The binder covers a surface of strands and loops, together with the N-terminal segment, on YjhB, a NUDIX-family ADP-ribose pyrophosphatase from Eubacteriales.

Target sequence: MRRWQPQMLFRVRSSALIINKYDEILLVFHDDSITGEKWLMPPGGGLEAGENALEALVREVKEECGITCCPKELLYVREYVSDNAKLHHMGLFFRANPLNDEETIRIGYDPELENQIIKDCRYYSYEELQRVEVPIYPEILKKQFWNDLASGFMQHQIYLGQQRDKEKK

Starting design, a helical minibinder of 78 residues: MSFVEEAKEIFKKAKKEMKKIKSQEKALAYFDKVRDEVYDLLDKHPDATDEDLEIVFEYFDDFWEFMIPRAFRRVLYR

Backbone model:
């Protein structure tokens, strides 16, 4: 008799690393009142059927932050695995610029969610990020990203490897 | 009632209970408890077919997909 097992789900996510003239990065603040979890990450999301990674990037930034972006070079590739959730993300992180620097940032509404999790979308400085008490994803954005930015991404490490969660039982 | 009909009621009740669970560890433990309950039910239905089990596997898939965005929301974003 065959027993049911959850299947590992592979997803590709596309995320925008948008940096303004003051060397601040655009991040989305998430507050999930259901779990009590809070975190910061760049705008982005999963590819949908028929999209390439750049199309997904532009769509997600518009949905989450209300701005139109111009994708540039791919800066990082990072994998994330949760064995407990049976989820394996391949994350693509592109440098991007706003099409129009004067466009107002507006947080988006996700009609697929029963509870809106996105609470804010704004620029953060390096120093501000050292003081935040919530996780920042991907974790490179806390420290090494700023060294890469200062070097102009000259010969930086693009593939960041796989992060695998160790879940307590 | 048939295996499929009884299993469907188990999952319906299970979804109501899962809504109350916010801990990832407790959510996984409760999922396992429900899975055990369904297989205990199968043992009481010797006439259940492979087709019946395929239908109930879809209920398992649905229940898994119900649990993930509720207890593992942050994981979906990472």

All structures and binding effects here are inferred by computation, not observed. Each step makes replacements in the current lead, the best binder so far. Target residues are labelled as such; all others belong to the binder.

## Step 1

Does K22I/F60V/R73I improve complementarity with the target?

Result: No, predicted binding worsens. Positions 22 and 60 still touch target I34 and W4, respectively. In helix 4, I73 keeps target I117 but trades the acidic target D32 for target L113, as suits a nonpolar side chain. No single replacement can be blamed, and the starting design stays.

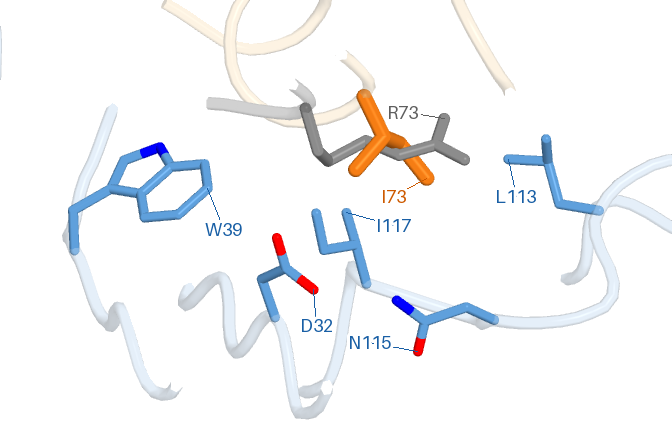
R73I, with the old side chain gray, the new one orange, and target D32, L113 and I117 among the residues in blue. In every panel, a dashed line is a polar contact in that particular model; only those that persist from model to model count as bonds in the text.

## Step 2

Would R73H be expected to bind less well than the current lead?

Result: Yes, much weaker binding is predicted. Histidine retains target I117 but loses target D32, and neighbouring R74 loses its hydrogen bond to target Y137. The shorter side chain may fit this site poorly, though the contacts hardly explain so large a penalty.

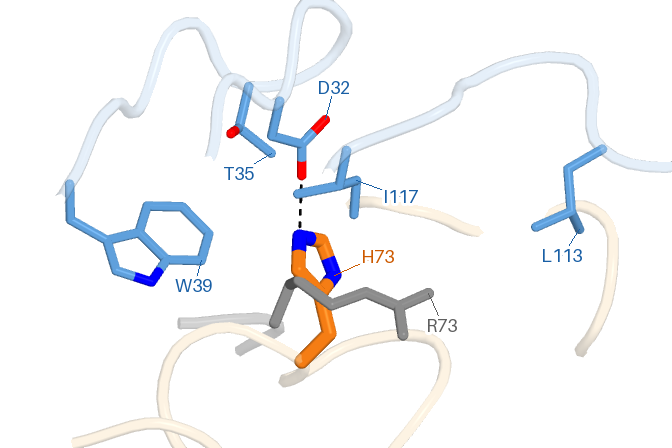
R73H near target D32, W39 and I117.

## Step 3

Can F60M/W64L/V75L be regarded as beneficial for engaging the target?

Result: No, it is predicted to be highly detrimental. The variant cannot be placed reliably, so its contacts are unknown. In the lead, F60 meets target W4, V75 meets target Y80 and L87, and W64 spans target W4, P6, A85 and K86. Losing that broad tryptophan ring is a plausible but unisolated cause.

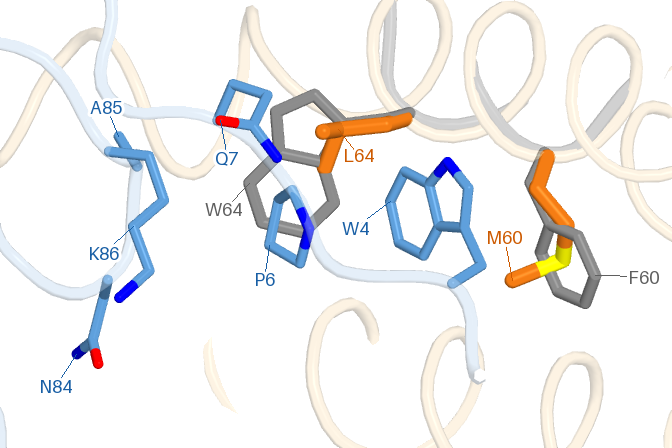
W64L and F60M laid onto the earlier design's pose, with target W4, P6, A85 and K86.

## Step 4

Suppose someone swaps in K22E/E25F/L76E. Is that an upgrade?

Result: No, a large predicted downgrade. E22 keeps target I34, while F25 loses target K169. Where L76 only grazes the target, E76 forms a salt bridge with target R11 and a backbone hydrogen bond to target R13. These gains may not repay the cost of stripping water from a carboxylate, but the three effects are inseparable.

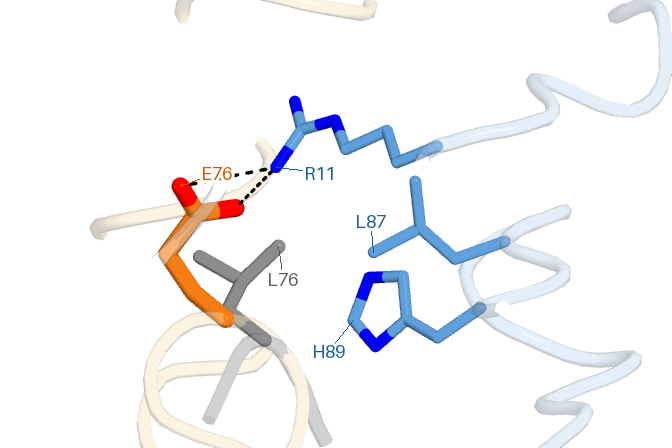
L76E beside target R11, L87 and H89.

## Step 5

Does F57H improve the fit at the interface?

Result: Yes, modelled binding improves, and F57H is carried forward. In helix 3, phenylalanine lies against target R2, R3 and W4; histidine keeps only the tryptophan. D36 gains a salt bridge to target R3 as E54 loses one to target R2. A smaller, more polar ring probably suits this charged segment better.

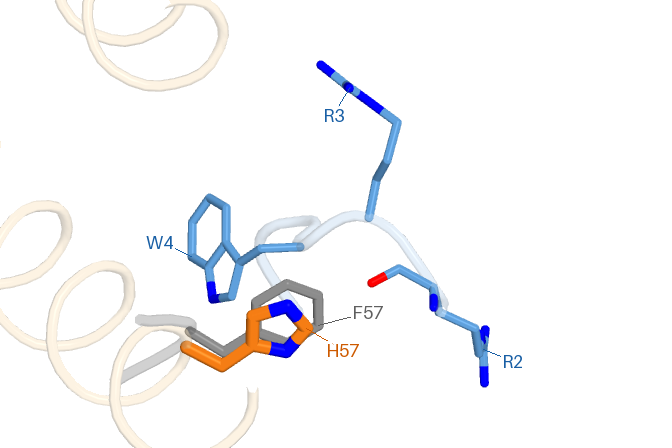
F57H beside target R2, R3 and W4.

## Step 6

Would A48V/F60E/R73H be predicted to bind less well than the current lead?

Result: Yes, far weaker binding is expected, and no dependable bound arrangement emerges. Loop residue A48 has no lasting target contact to lose. F60E puts a charge where a ring meets target W4, and R73H is already unfavorable alone, so either could contribute.

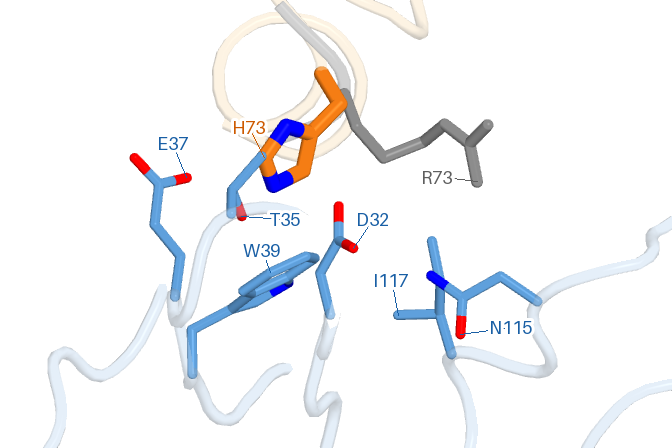
R73H with target D32, E37, W39 and I117.

## Step 7

Can I10L/F31V/Y77R be considered beneficial?

Result: No, it is computed to be very detrimental. Position 10 stays off the interface, and V31 offers target W4 a smaller surface than phenylalanine does. R77 keeps the backbone hydrogen bond to target R13 but exchanges tyrosine's packing against target W39, M41 and I117 for a salt bridge with target E64. The cause is not isolated.

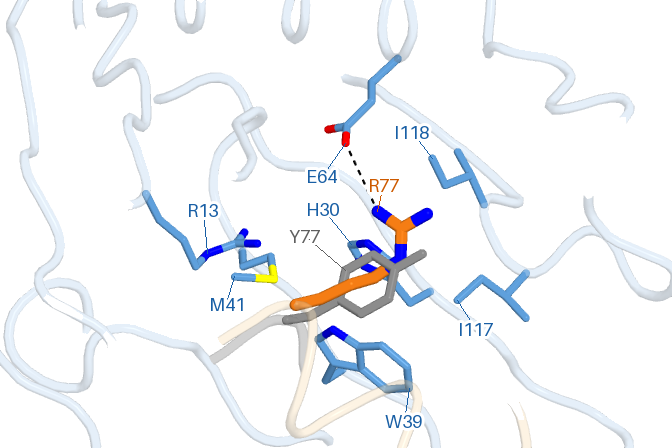
Y77R among target R13, H30, W39, M41 and E64.

## Step 8

Would swapping in L28Y/F60Y/R73N be an upgrade?

Result: No, a steep downgrade is predicted. Position 28 goes from packing against target N84 to hydrogen bonding with its backbone. Y60 retains target W4, and N73 adds a hydrogen bond to target D32. Although R78 loses its salt bridge to target E139, the contacts offer no clear explanation.

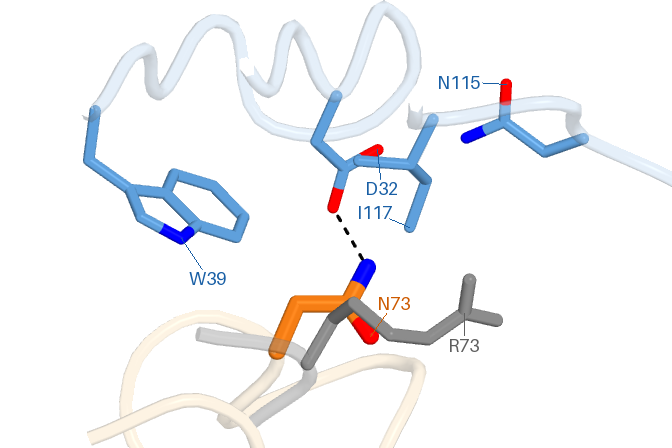
R73N near target D32, N115 and I117.

## Step 9

Does R73P improve complementarity?

Result: No, predicted binding worsens. Proline touches target T35 in place of target D32 and I117. Its short reach and constrained backbone may both be liabilities in this small helix.

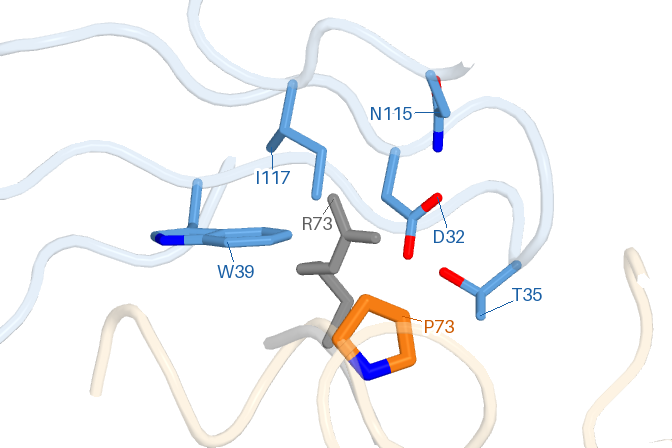
R73P with target D32, T35 and I117.

## Step 10

Would weaker binding be expected from F31Y/I68W/V75I than from the current lead?

Result: Yes, it is predicted to be much weaker. Y31 and I75 keep target W4 and Y80, respectively, while position 68 shifts from target A85 to target L87. R78 again loses target E139. All three side chains grow, so crowding is a possible explanation.

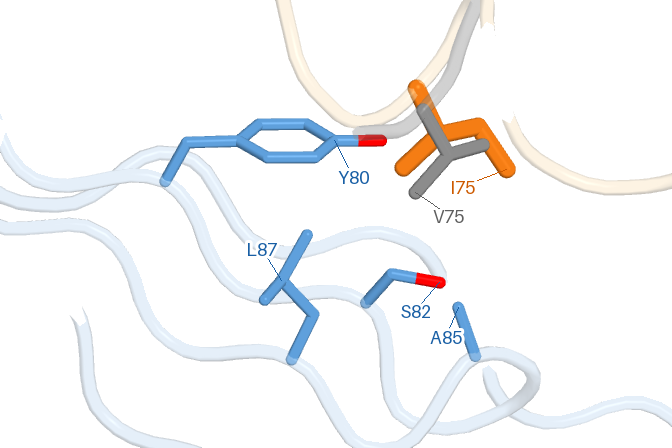
V75I beside target Y80, S82, A85 and L87.

## Step 11

Can F60L be regarded as beneficial?

Result: No, its predicted effect is inconsequential, and the lead keeps F60. Leucine rests against target W4 as phenylalanine does, suggesting that a sizeable hydrophobic side chain suffices here without being aromatic.

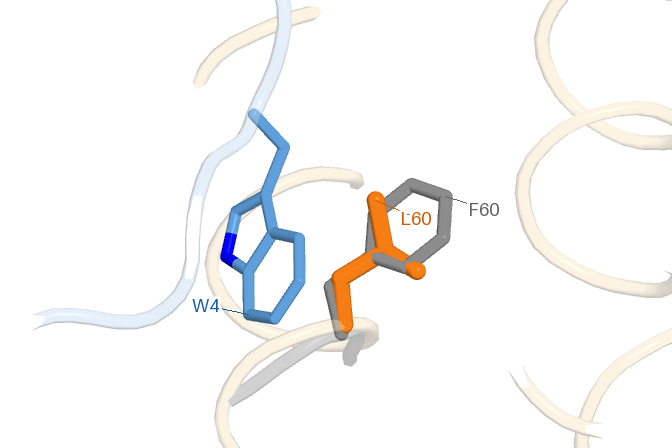
F60L beside target W4.

## Step 12

Suppose D50E/V75E/Y77R goes in. Is that an upgrade?

Result: Yes, a predicted upgrade, and all three are kept. The longer E50 reaches target M1, which aspartate only brushes. E75 keeps target Y80 and adds target S82, despite approaching the like-charged target D165. R77 gives up tyrosine's packing but preserves the backbone bond to target R13, and R73 gains a salt bridge to target D32. Y77R also appears in step 7, so its companions seem to matter.

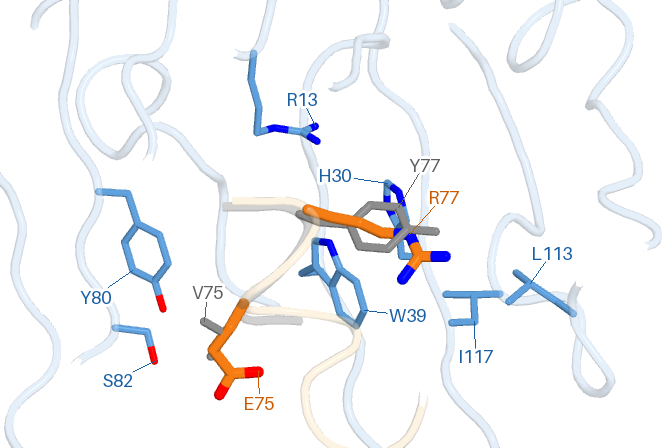
Y77R and V75E with target R13, W39, Y80 and S82.

## Step 13

Does A71I/R74K make the interface more complementary?

Result: Yes, computed binding improves, and this variant becomes the current lead. Like alanine, I71 makes no persistent target contact. K74 preserves arginine's salt bridge to target E37 and contact with target W39, adding packing and a hydrogen bond to target Y137. Lysine's compact tip may fit better there, though A71I could contribute.

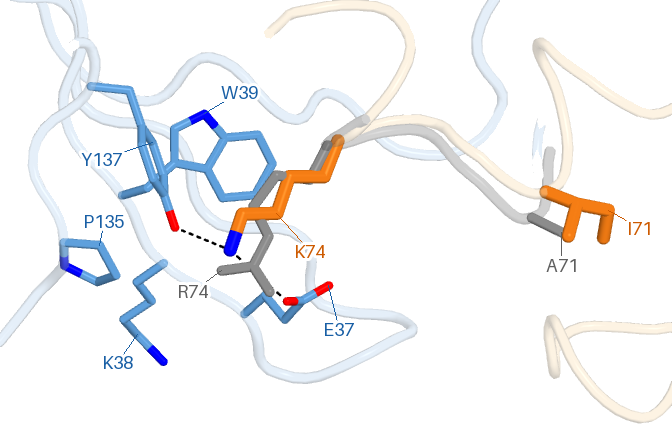
R74K and A71I with target E37, W39 and Y137.

## Step 14

Would K22N be predicted to bind less well than the current lead?

Result: No, comparable binding is expected, and K22 stays. Either loop residue touches target I34, so the charge seems dispensable. Elsewhere, new contacts from R70 and I71 to target I34 and T35 may offset K74's loss of target Y137.

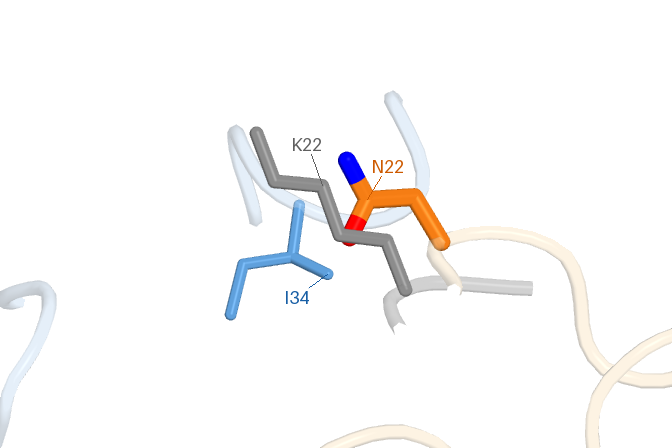
K22N beside target I34.

## Step 15

Can Q24K/P69K/K74L be counted as beneficial for engagement?

Result: Yes, a benefit is predicted, and all three carry forward. L74 gives up lysine's polar bonds and nestles against target E37, W39 and Y137. K24, at a previously unengaged position in helix 2, takes over the salt bridge to target E37. Position 69 remains unengaged, but removing proline may steady helix 3. The credit cannot be divided.

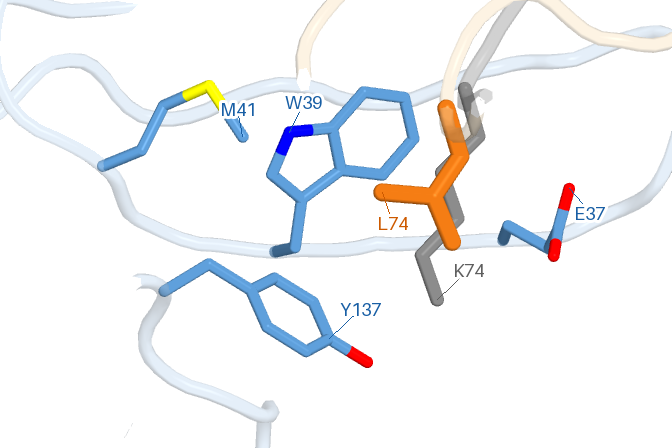
K74L among target E37, W39, M41 and Y137.

## Step 16

Suppose someone swaps in L42M/R73F. Is that an upgrade?

Result: No, the prediction is more of a wash, and neither is kept. Position 42 has no stable target contact either way. F73 loses the salt bridge to target D32 and the hydrogen bond to target N115's backbone, but keeps target I117 and adds target W39. Aromatic packing may compensate, as may R77's new salt bridge to target E64.

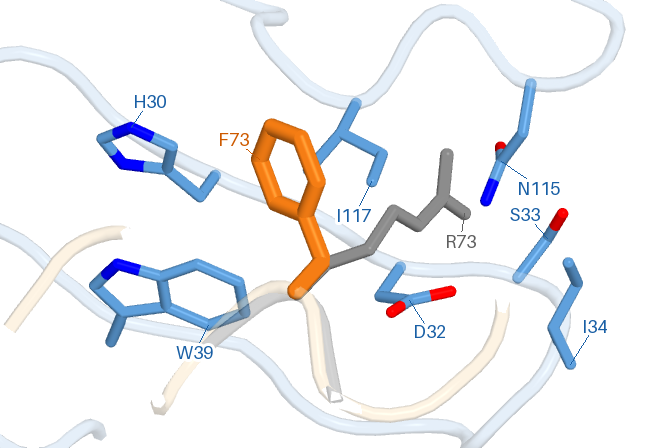
R73F near target D32, W39, N115 and I117.

## What this target wants

The best design is the lead from step 15, predicted to bind far better than the start. It carries Q24K/D50E/F57H/P69K/A71I/R74L/V75E/Y77R.

Final sequence: MSFVEEAKEIFKKAKKEMKKIKSKEKALAYFDKVRDEVYDLLDKHPDATEEDLEIVHEYFDDFWEFMIKRIFRLELRR

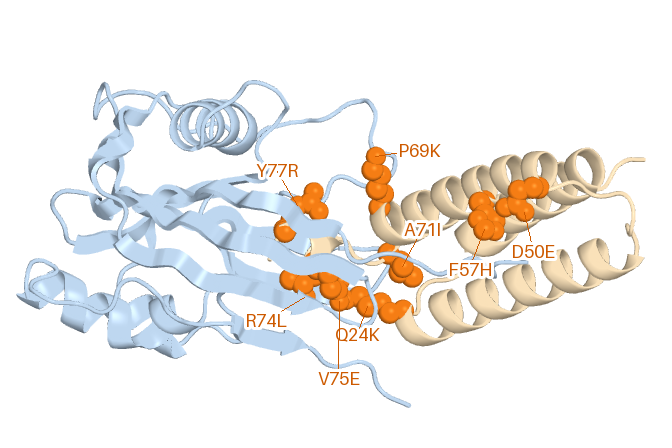
The final complex, with the target pale blue, the binder pale orange, and side chains that differ from the start as orange spheres.

The predictions favor a hydrophobic cradle for target W4, built from F31, F60 and W64, with a hydrogen bond from D61. Leucine also serves at 60, and histidine is preferred to phenylalanine at 57.

Around helix 4, they favor arginine at 73 beside target D32 and I117, with phenylalanine apparently tolerated. As parts of grouped replacements, they favor leucine at 74 against target W39 and Y137, lysine at 24 pairing with target E37, and glutamate at 75 with arginine at 77. Binder residues 76 to 78 use backbone hydrogen bonds to hold target R11, R13 and R78.

The predictions argue against histidine or proline at 73. Less certainly, because these changes come in groups, they discourage shrinking F31 or W64, enlarging I68, and placing glutamate at 60 or 76. An added hydrogen bond or salt bridge does not by itself promise better predicted binding.